Designing a minibinder against ribosomal protein bL21

The target is large ribosomal subunit protein bL21 from Pectobacterium carotovorum subsp. carotovorum.

Target sequence: MYAVFQSGGKQHRVSEGQTVRLEKLDIATGEAVEFDQVLMVANGEEIKIGVPFVDGGKIKAEVVAHGRGEKVKIVKFRRRKHYRKQAGHRQWFTDVKITGISA

Starting binder: GEEELARLKRKYRKLQRKIKRAIKKAKSTKAIKKAVSKYYTKFIKEQGLLEALEEDNPDLFFDFLEAVTKFSNELLKKR

A model of the two together, with the target as the first chain:
Amino acid sequence: MYAVFQSGGKQHRVSEGQTVRLEKLDIATGEAVEFDQVLMVANGEEIKIGVPFVDGGKIKAEVVAHGRGEKVKIVKFRRRKHYRKQAGHRQWFTDVKITGISA
Amino acid sequence: GEEELARLKRKYRKLQRKIKRAIKKAKSTKAIKKAVSKYYTKFIKEQGLLEALEEDNPDLFFDFLEAVTKFSNELLKKR
């Protein structure tokens, strides 16, 4: 049994017991969180597909960590100087452990 | 490849037209959602999209979900 849900503008395929890295959530480590933007639930050959979200669809999870990802290099060209300035951009993330899938 | 993707996109556009016709006289959001979900489920099975998600090309299924999310919102907005 697995589901696809949307968080942070991204889709995540998950099963119970899985840890998944999401865009930052403002929820403390150890706290429970529920996601209701469930796009699909699959249980064997039986599927439920949302319009756009599955009615009664819920993903239950627990926040296990927050962190900051690797820098993404952004190249800026400076016309008055003969070298490039690179600006690092780091994205904050939240890791959650999936504790339940229901629909 | 690219030809299979183009064929899938053509079939998806046909799906959209079929759905629009099927819900034209629907009176409630609940009736619309039930009908649309059945069309999506049939399409997913006919085109082998679950197999893509599980093994071969999960991005194909994610692209499909993004498209149907937009379409679902459009269908519900005009009602």

All structures and binding effects described here come from computation, not from measurement.

Round 1 tries L53F/L65I/E66Q, and the modelled interface deteriorates sharply against the starting design, which stays the reference. Binder Leu53 lies against target Tyr2, Arg13 and Met40, whereas phenylalanine keeps only the backbone hydrogen bond to Arg13. Ile65 trades target Val4 for Met40, and binder Glu54 loses its hydrogen bond to target Tyr2. The reshaped side chains may fit this patch less well.

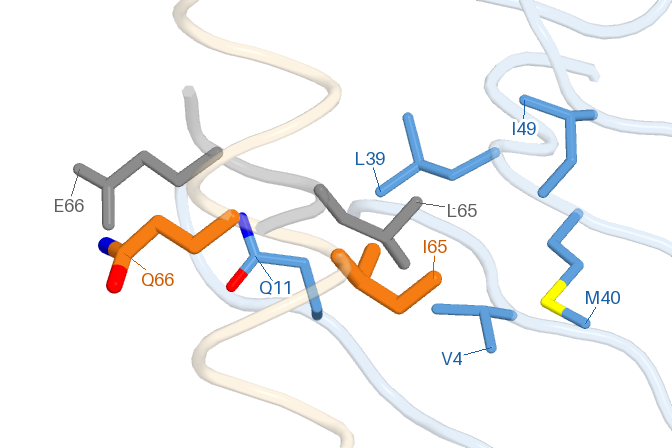
L65I and E66Q are shown near target Val4, Gln11, Leu39 and Met40, with old side chains gray, new ones orange and target residues blue. The close-ups each come from a single predicted structure, whose polar contacts are dashed; only those that persist from model to model count as bonds in the text.

Round 2, T41K/F62T/L65I, is computed to be strongly unfavorable. Binder Phe62 covers target Val4 and Gln11 and makes a backbone hydrogen bond to the latter, while the smaller threonine only grazes Gln11. Lys41 gives up the contact that Thr41 has with target Ile47. Ile65 keeps its partners this time, so the other changes are the likelier causes.

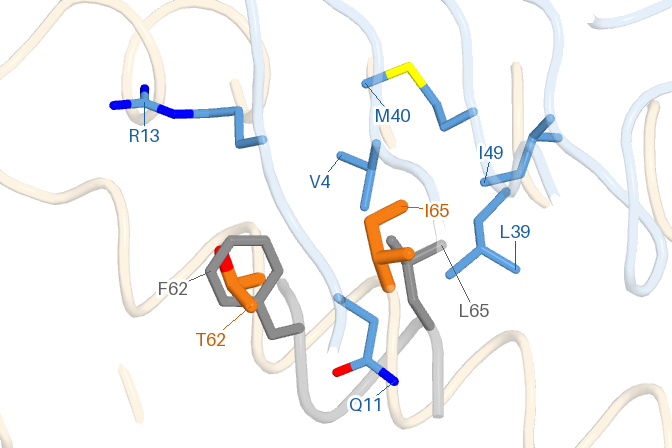
L65I and F62T are shown with target Val4, Gln11, Leu39 and Met40.

Round 3 combines T41K/I44M/F62N and is predicted to impair binding severely. No reliable bound arrangement emerges, so the new contacts are unknown. In the reference, binder Thr41 and Ile44 rest on target Ile47, with Ile44 also reaching Ile49. A charge beside these isoleucines and a polar replacement for Phe62 could both cost hydrophobic contact.

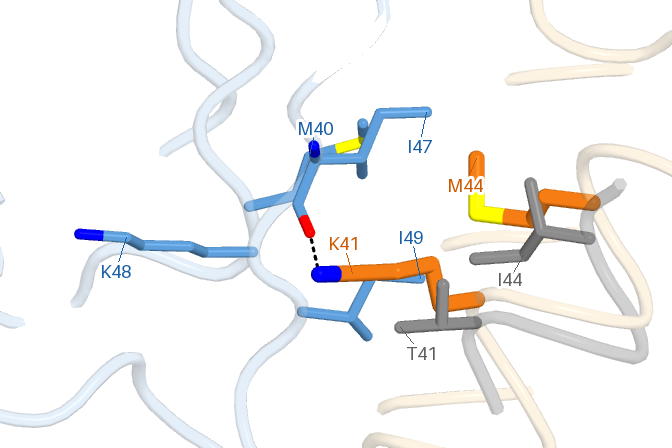
I44M and T41K are shown with target Ile47 and Ile49.

With K33W/E54I, round 4 underperforms in silico by a wide margin. Its placement on the target is uncertain too. Binder Lys33 forms a salt bridge with target Asp55, and binder Glu54 hydrogen-bonds to target Tyr2. Neither replacement can reproduce those interactions, which may explain the result.

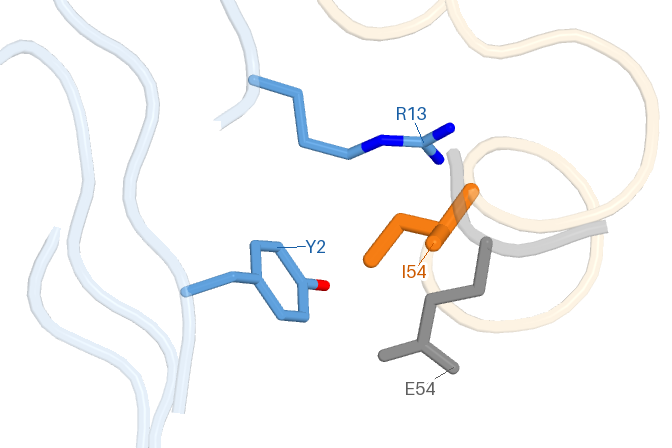
E54I is shown near target Tyr2 and Arg13, with the variant laid onto the earlier design's pose.

Round 5 introduces K45R/E55G, and the predicted effect is plainly positive. Binder Lys45 only brushes target Glu45, but arginine, with its longer reach and extra donors, hydrogen-bonds to that residue's backbone. Binder position 55 lies in a loop and stays clear of the target, though glycine could help the chain turn. Binder Phe62 also gains target Arg13, and Leu65 gains target Gln11. The credit cannot be divided, and both changes enter the new reference.

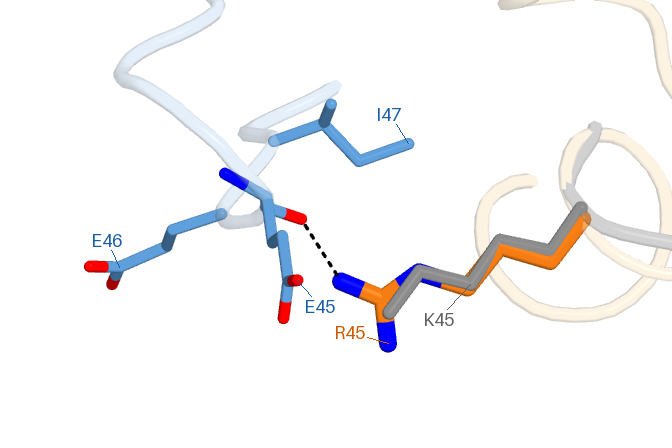
K45R is shown with target Glu45, Glu46 and Ile47.

Round 6 tests T41V/P58L/E66R, and the modelled interface is essentially unchanged in quality, so the reference stands. Binder Val41 adds target Ile49 to the existing Ile47 contact, and Leu58 reaches target Arg13, which proline does not. However, binder Ile44 loses Ile47 and Phe62 loses Arg13, suggesting that contact is mostly redistributed. Arg66, like the glutamate before it, only skims target Gln11.

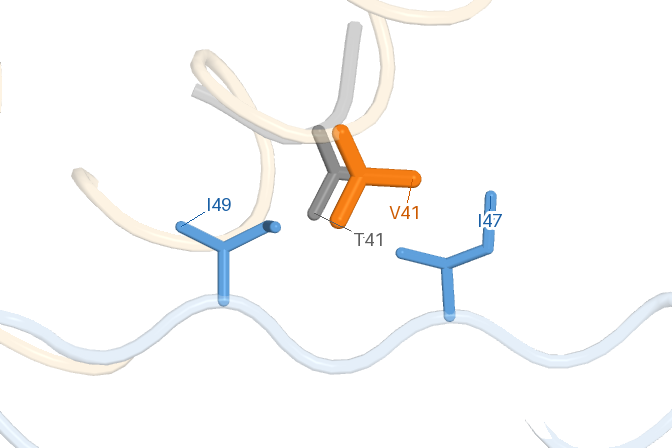
T41V is shown with target Ile47 and Ile49.

Round 7, R45Q/F61H/E66K, is computed to be highly unfavorable. Binder Gln45 lacks the arginine's bond to the backbone of target Glu45. His61 keeps the Met40 contact of Phe61, reaches target Arg13 and hydrogen-bonds to target Tyr2, but binder Glu54 loses its own bond to that tyrosine. The polar ring may be competing with an established partner.

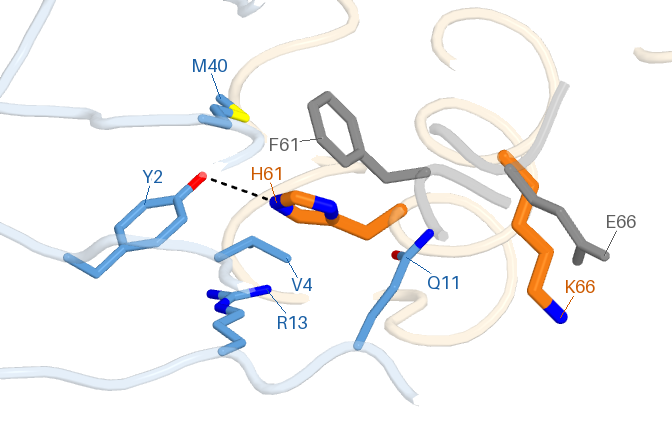
F61H and E66K are shown with target Tyr2, Gln11, Arg13 and Met40.

For S37F/E54L/F61W in round 8, the predicted effect is strongly negative. The complex cannot be modelled with confidence. In the reference, binder Ser37 hydrogen-bonds to the backbone of target Ile49, a close approach that probably leaves little room for a ring. Leucine also removes the Glu54 bond to target Tyr2, and tryptophan may crowd target Met40.

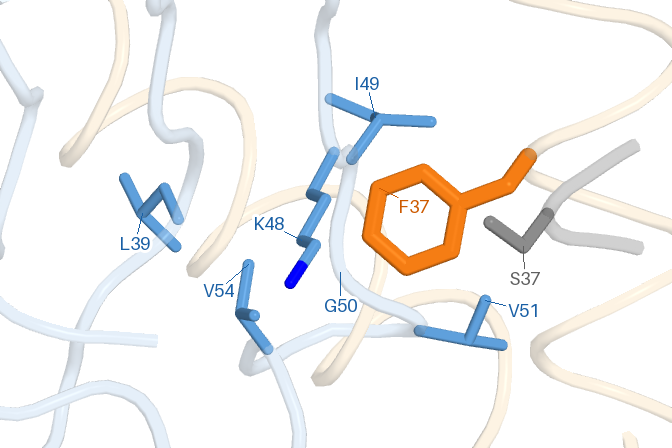
S37F is shown near target Ile49, Gly50 and Val51, with the variant laid onto the earlier design's pose.

Round 9 pairs T41V/N73R and performs about as well as the reference in silico, without replacing it. Binder Val41 touches target Ile49 where threonine touches Ile47, and Arg73, like the asparagine, has only glancing contact around target Pro52. Valine is close to threonine in size and shape, which may be why both rounds containing it are neutral.

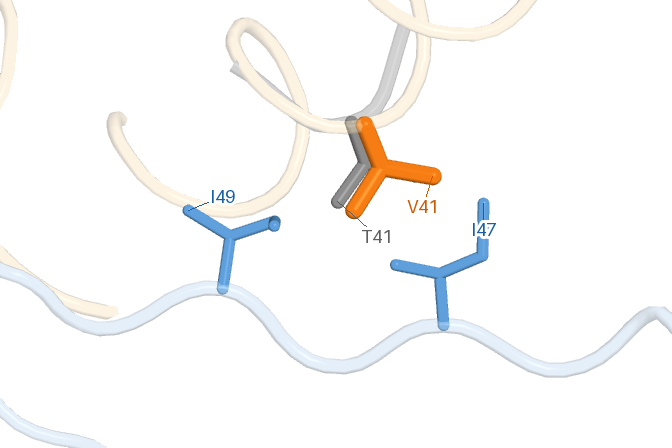
T41V is shown between target Ile47 and Ile49.

Round 10, T41I/E54K, is predicted to impair binding plainly. Binder Ile41 meets both target Ile47 and Ile49, although Ile44 loses Ile47. Lys54 abandons the hydrogen bond and close contact with target Tyr2 and puts a positive charge near target Arg13. That charge reversal is the likelier problem, though it is not tested alone.

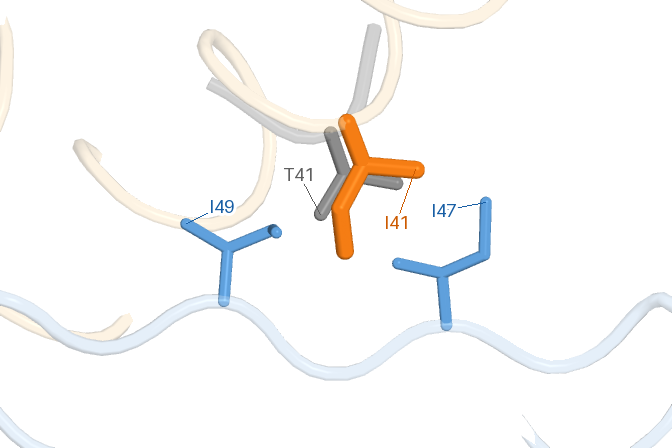
T41I is shown with target Ile47 and Ile49.

In round 11, L50M/F61Y/S72E, the modelled interface deteriorates greatly. There is no trustworthy complex to inspect. In the reference, binder Leu50 sits against target Ile47, Phe61 against target Met40, and Ser72 against target Val51 and Pro52. All these partners are nonpolar, so the added hydroxyl and carboxylate may be poorly accommodated.

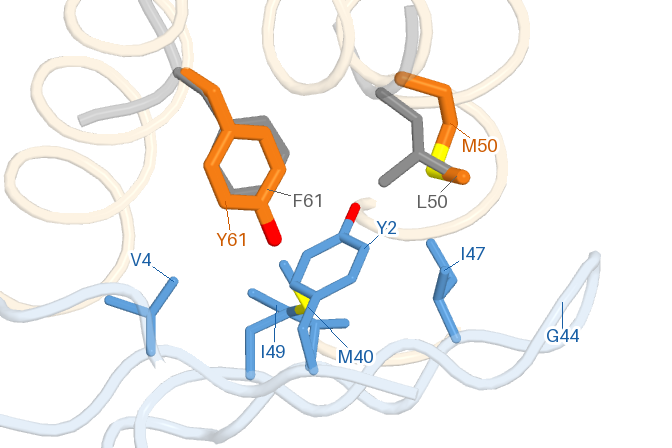
L50M and F61Y are shown near target Tyr2, Met40 and Ile47, with the variant laid onto the earlier design's pose.

Round 12 brings I44F/E66R/K70A and clearly outperforms the reference in silico. Binder Ile44 touches target Ile47 and Ile49, while phenylalanine rests on Ile49 alone, perhaps covering it better with its flat ring. Arg66 remains marginal beside target Gln11, and position 70 stays off the target, where alanine may simply favor the helix. Binder Phe62 loses target Arg13 and Thr69 loses target Pro52, so the contacts do not explain the gain. All three changes are carried forward.

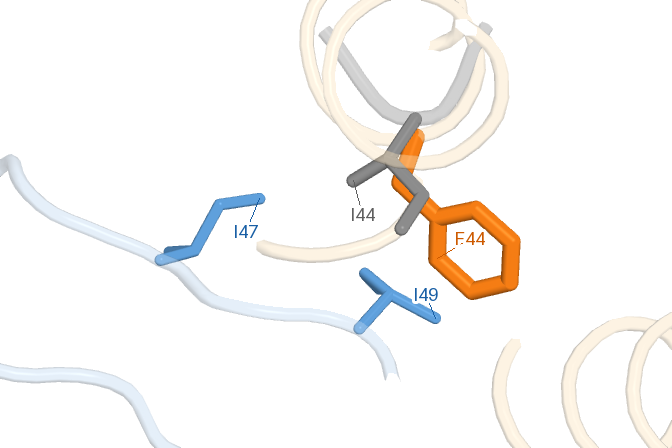
I44F is shown with target Ile47 and Ile49.

Round 13, K33R/E54H/S72A, is computed to be very unfavorable. Binder Lys33 by now only leans on target Val51, and arginine adds a salt bridge to target Asp55 and hydrogen bonds to the backbone of Val51 and Phe53. His54 preserves the bond to target Tyr2, and Ala72 keeps the serine's partners. Binder Phe62 slips off target Gln11, but that hardly accounts for so large a setback.

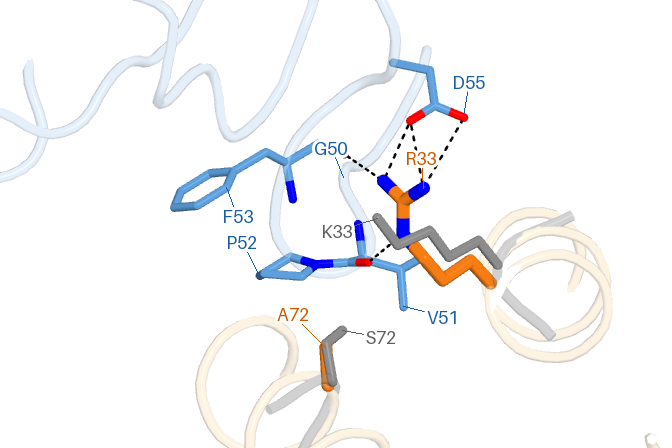
K33R and S72A are shown with target Val51, Pro52, Phe53 and Asp55.

Round 14 tries V36F/T41M/R66Y, which is predicted to impair binding greatly. Binder Phe36 retains target Val51, Met41 adds target Ile49, and Tyr66 settles against target Gln11. Yet binder Ser37, Arg45 and Glu54 all lose their hydrogen bonds to the target. The extra bulk may push the binder out of the alignment those bonds need.

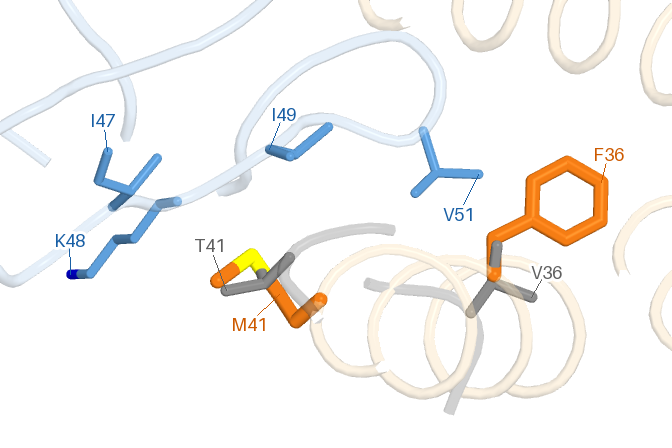
T41M and V36F are shown with target Ile47, Ile49 and Val51.

With Y40F/F44Y/E54T in round 15, the predicted effect is heavily negative. Binder Tyr40 spans target Ile49 and Val51, whereas phenylalanine holds only Ile49. Tyr44 keeps its predecessor's contact with Ile49. Thr54, probably too short to reach target Tyr2, leaves the interface, so the design gives up contact at two separate places.

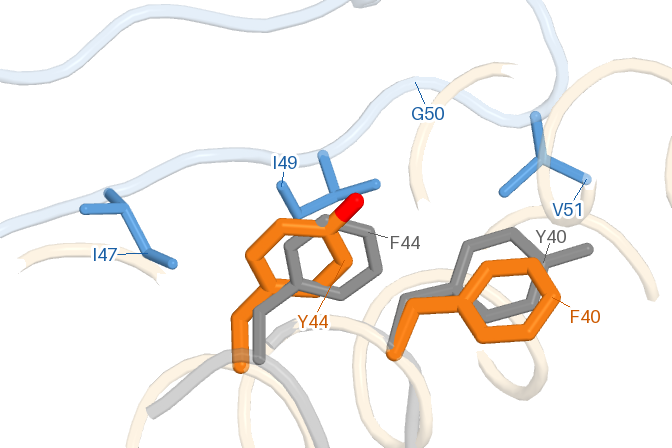
Y40F and F44Y are shown with target Ile47, Ile49 and Val51.

Round 16, L50R/P58L, underperforms badly in silico. Binder Arg50 keeps the leucine's contact with target Ile47 and adds a hydrogen bond to the backbone of target Gly44, while Leu58 only brushes target Arg13. The contacts do not explain the decline. Since P58L also appears in a neutral round, the cost of partly burying a charge at position 50 is a plausible cause.

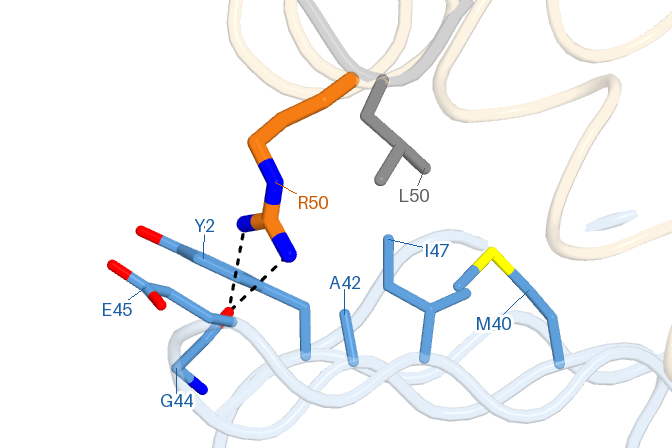
L50R is shown with target Met40, Gly44 and Ile47.

The best design overall is that of round 12, carrying I44F/K45R/E55G/E66R/K70A. Its interface is modelled with confidence, and it is predicted to bind far better than the starting design.

Final binder: GEEELARLKRKYRKLQRKIKRAIKKAKSTKAIKKAVSKYYTKFFREQGLLEALEGDNPDLFFDFLRAVTAFSNELLKKR

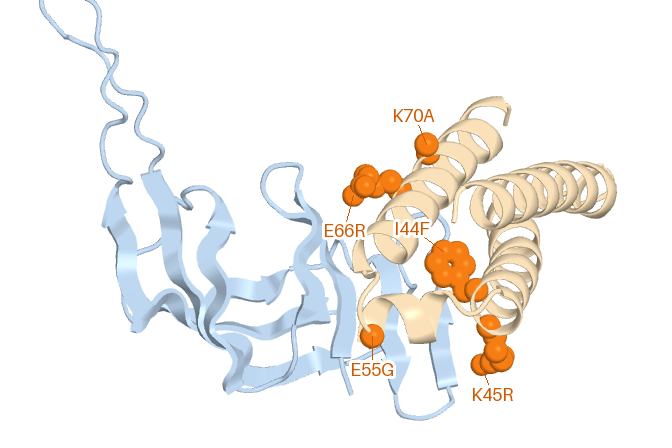
The final complex is shown with the target pale blue, the binder pale orange and side chains that differ from the start as orange spheres.

The predictions favor a binder that covers two largely nonpolar patches, though every lesson rests on combined changes. Along target Ile47, Ile49, Val51 and Pro52, they favor Val36, aromatic rings at binder positions 40 and 44, a compact threonine or valine at 41, Leu50 and a small Ser72, with Lys33 lying against Val51. Across target Tyr2, Val4, Gln11, Arg13, Leu39 and Met40, they favor the binder's hydrophobic Leu53, Phe61, Phe62 and Leu65.

They also favor keeping the hydrogen bonds from binder Ser37 and Arg45 to the target backbone, from the Leu53 backbone to target Arg13, and from Glu54 to target Tyr2. Every design that replaces Glu54 fares worse, even one that keeps the bond. Gly55, Arg66 and Ala70 accompany the gains with little or no target contact. The predictions argue against new charges on the nonpolar patches, small polar replacements for Phe62, bulk at binder positions 36 and 37, and added contacts that displace established hydrogen bonds.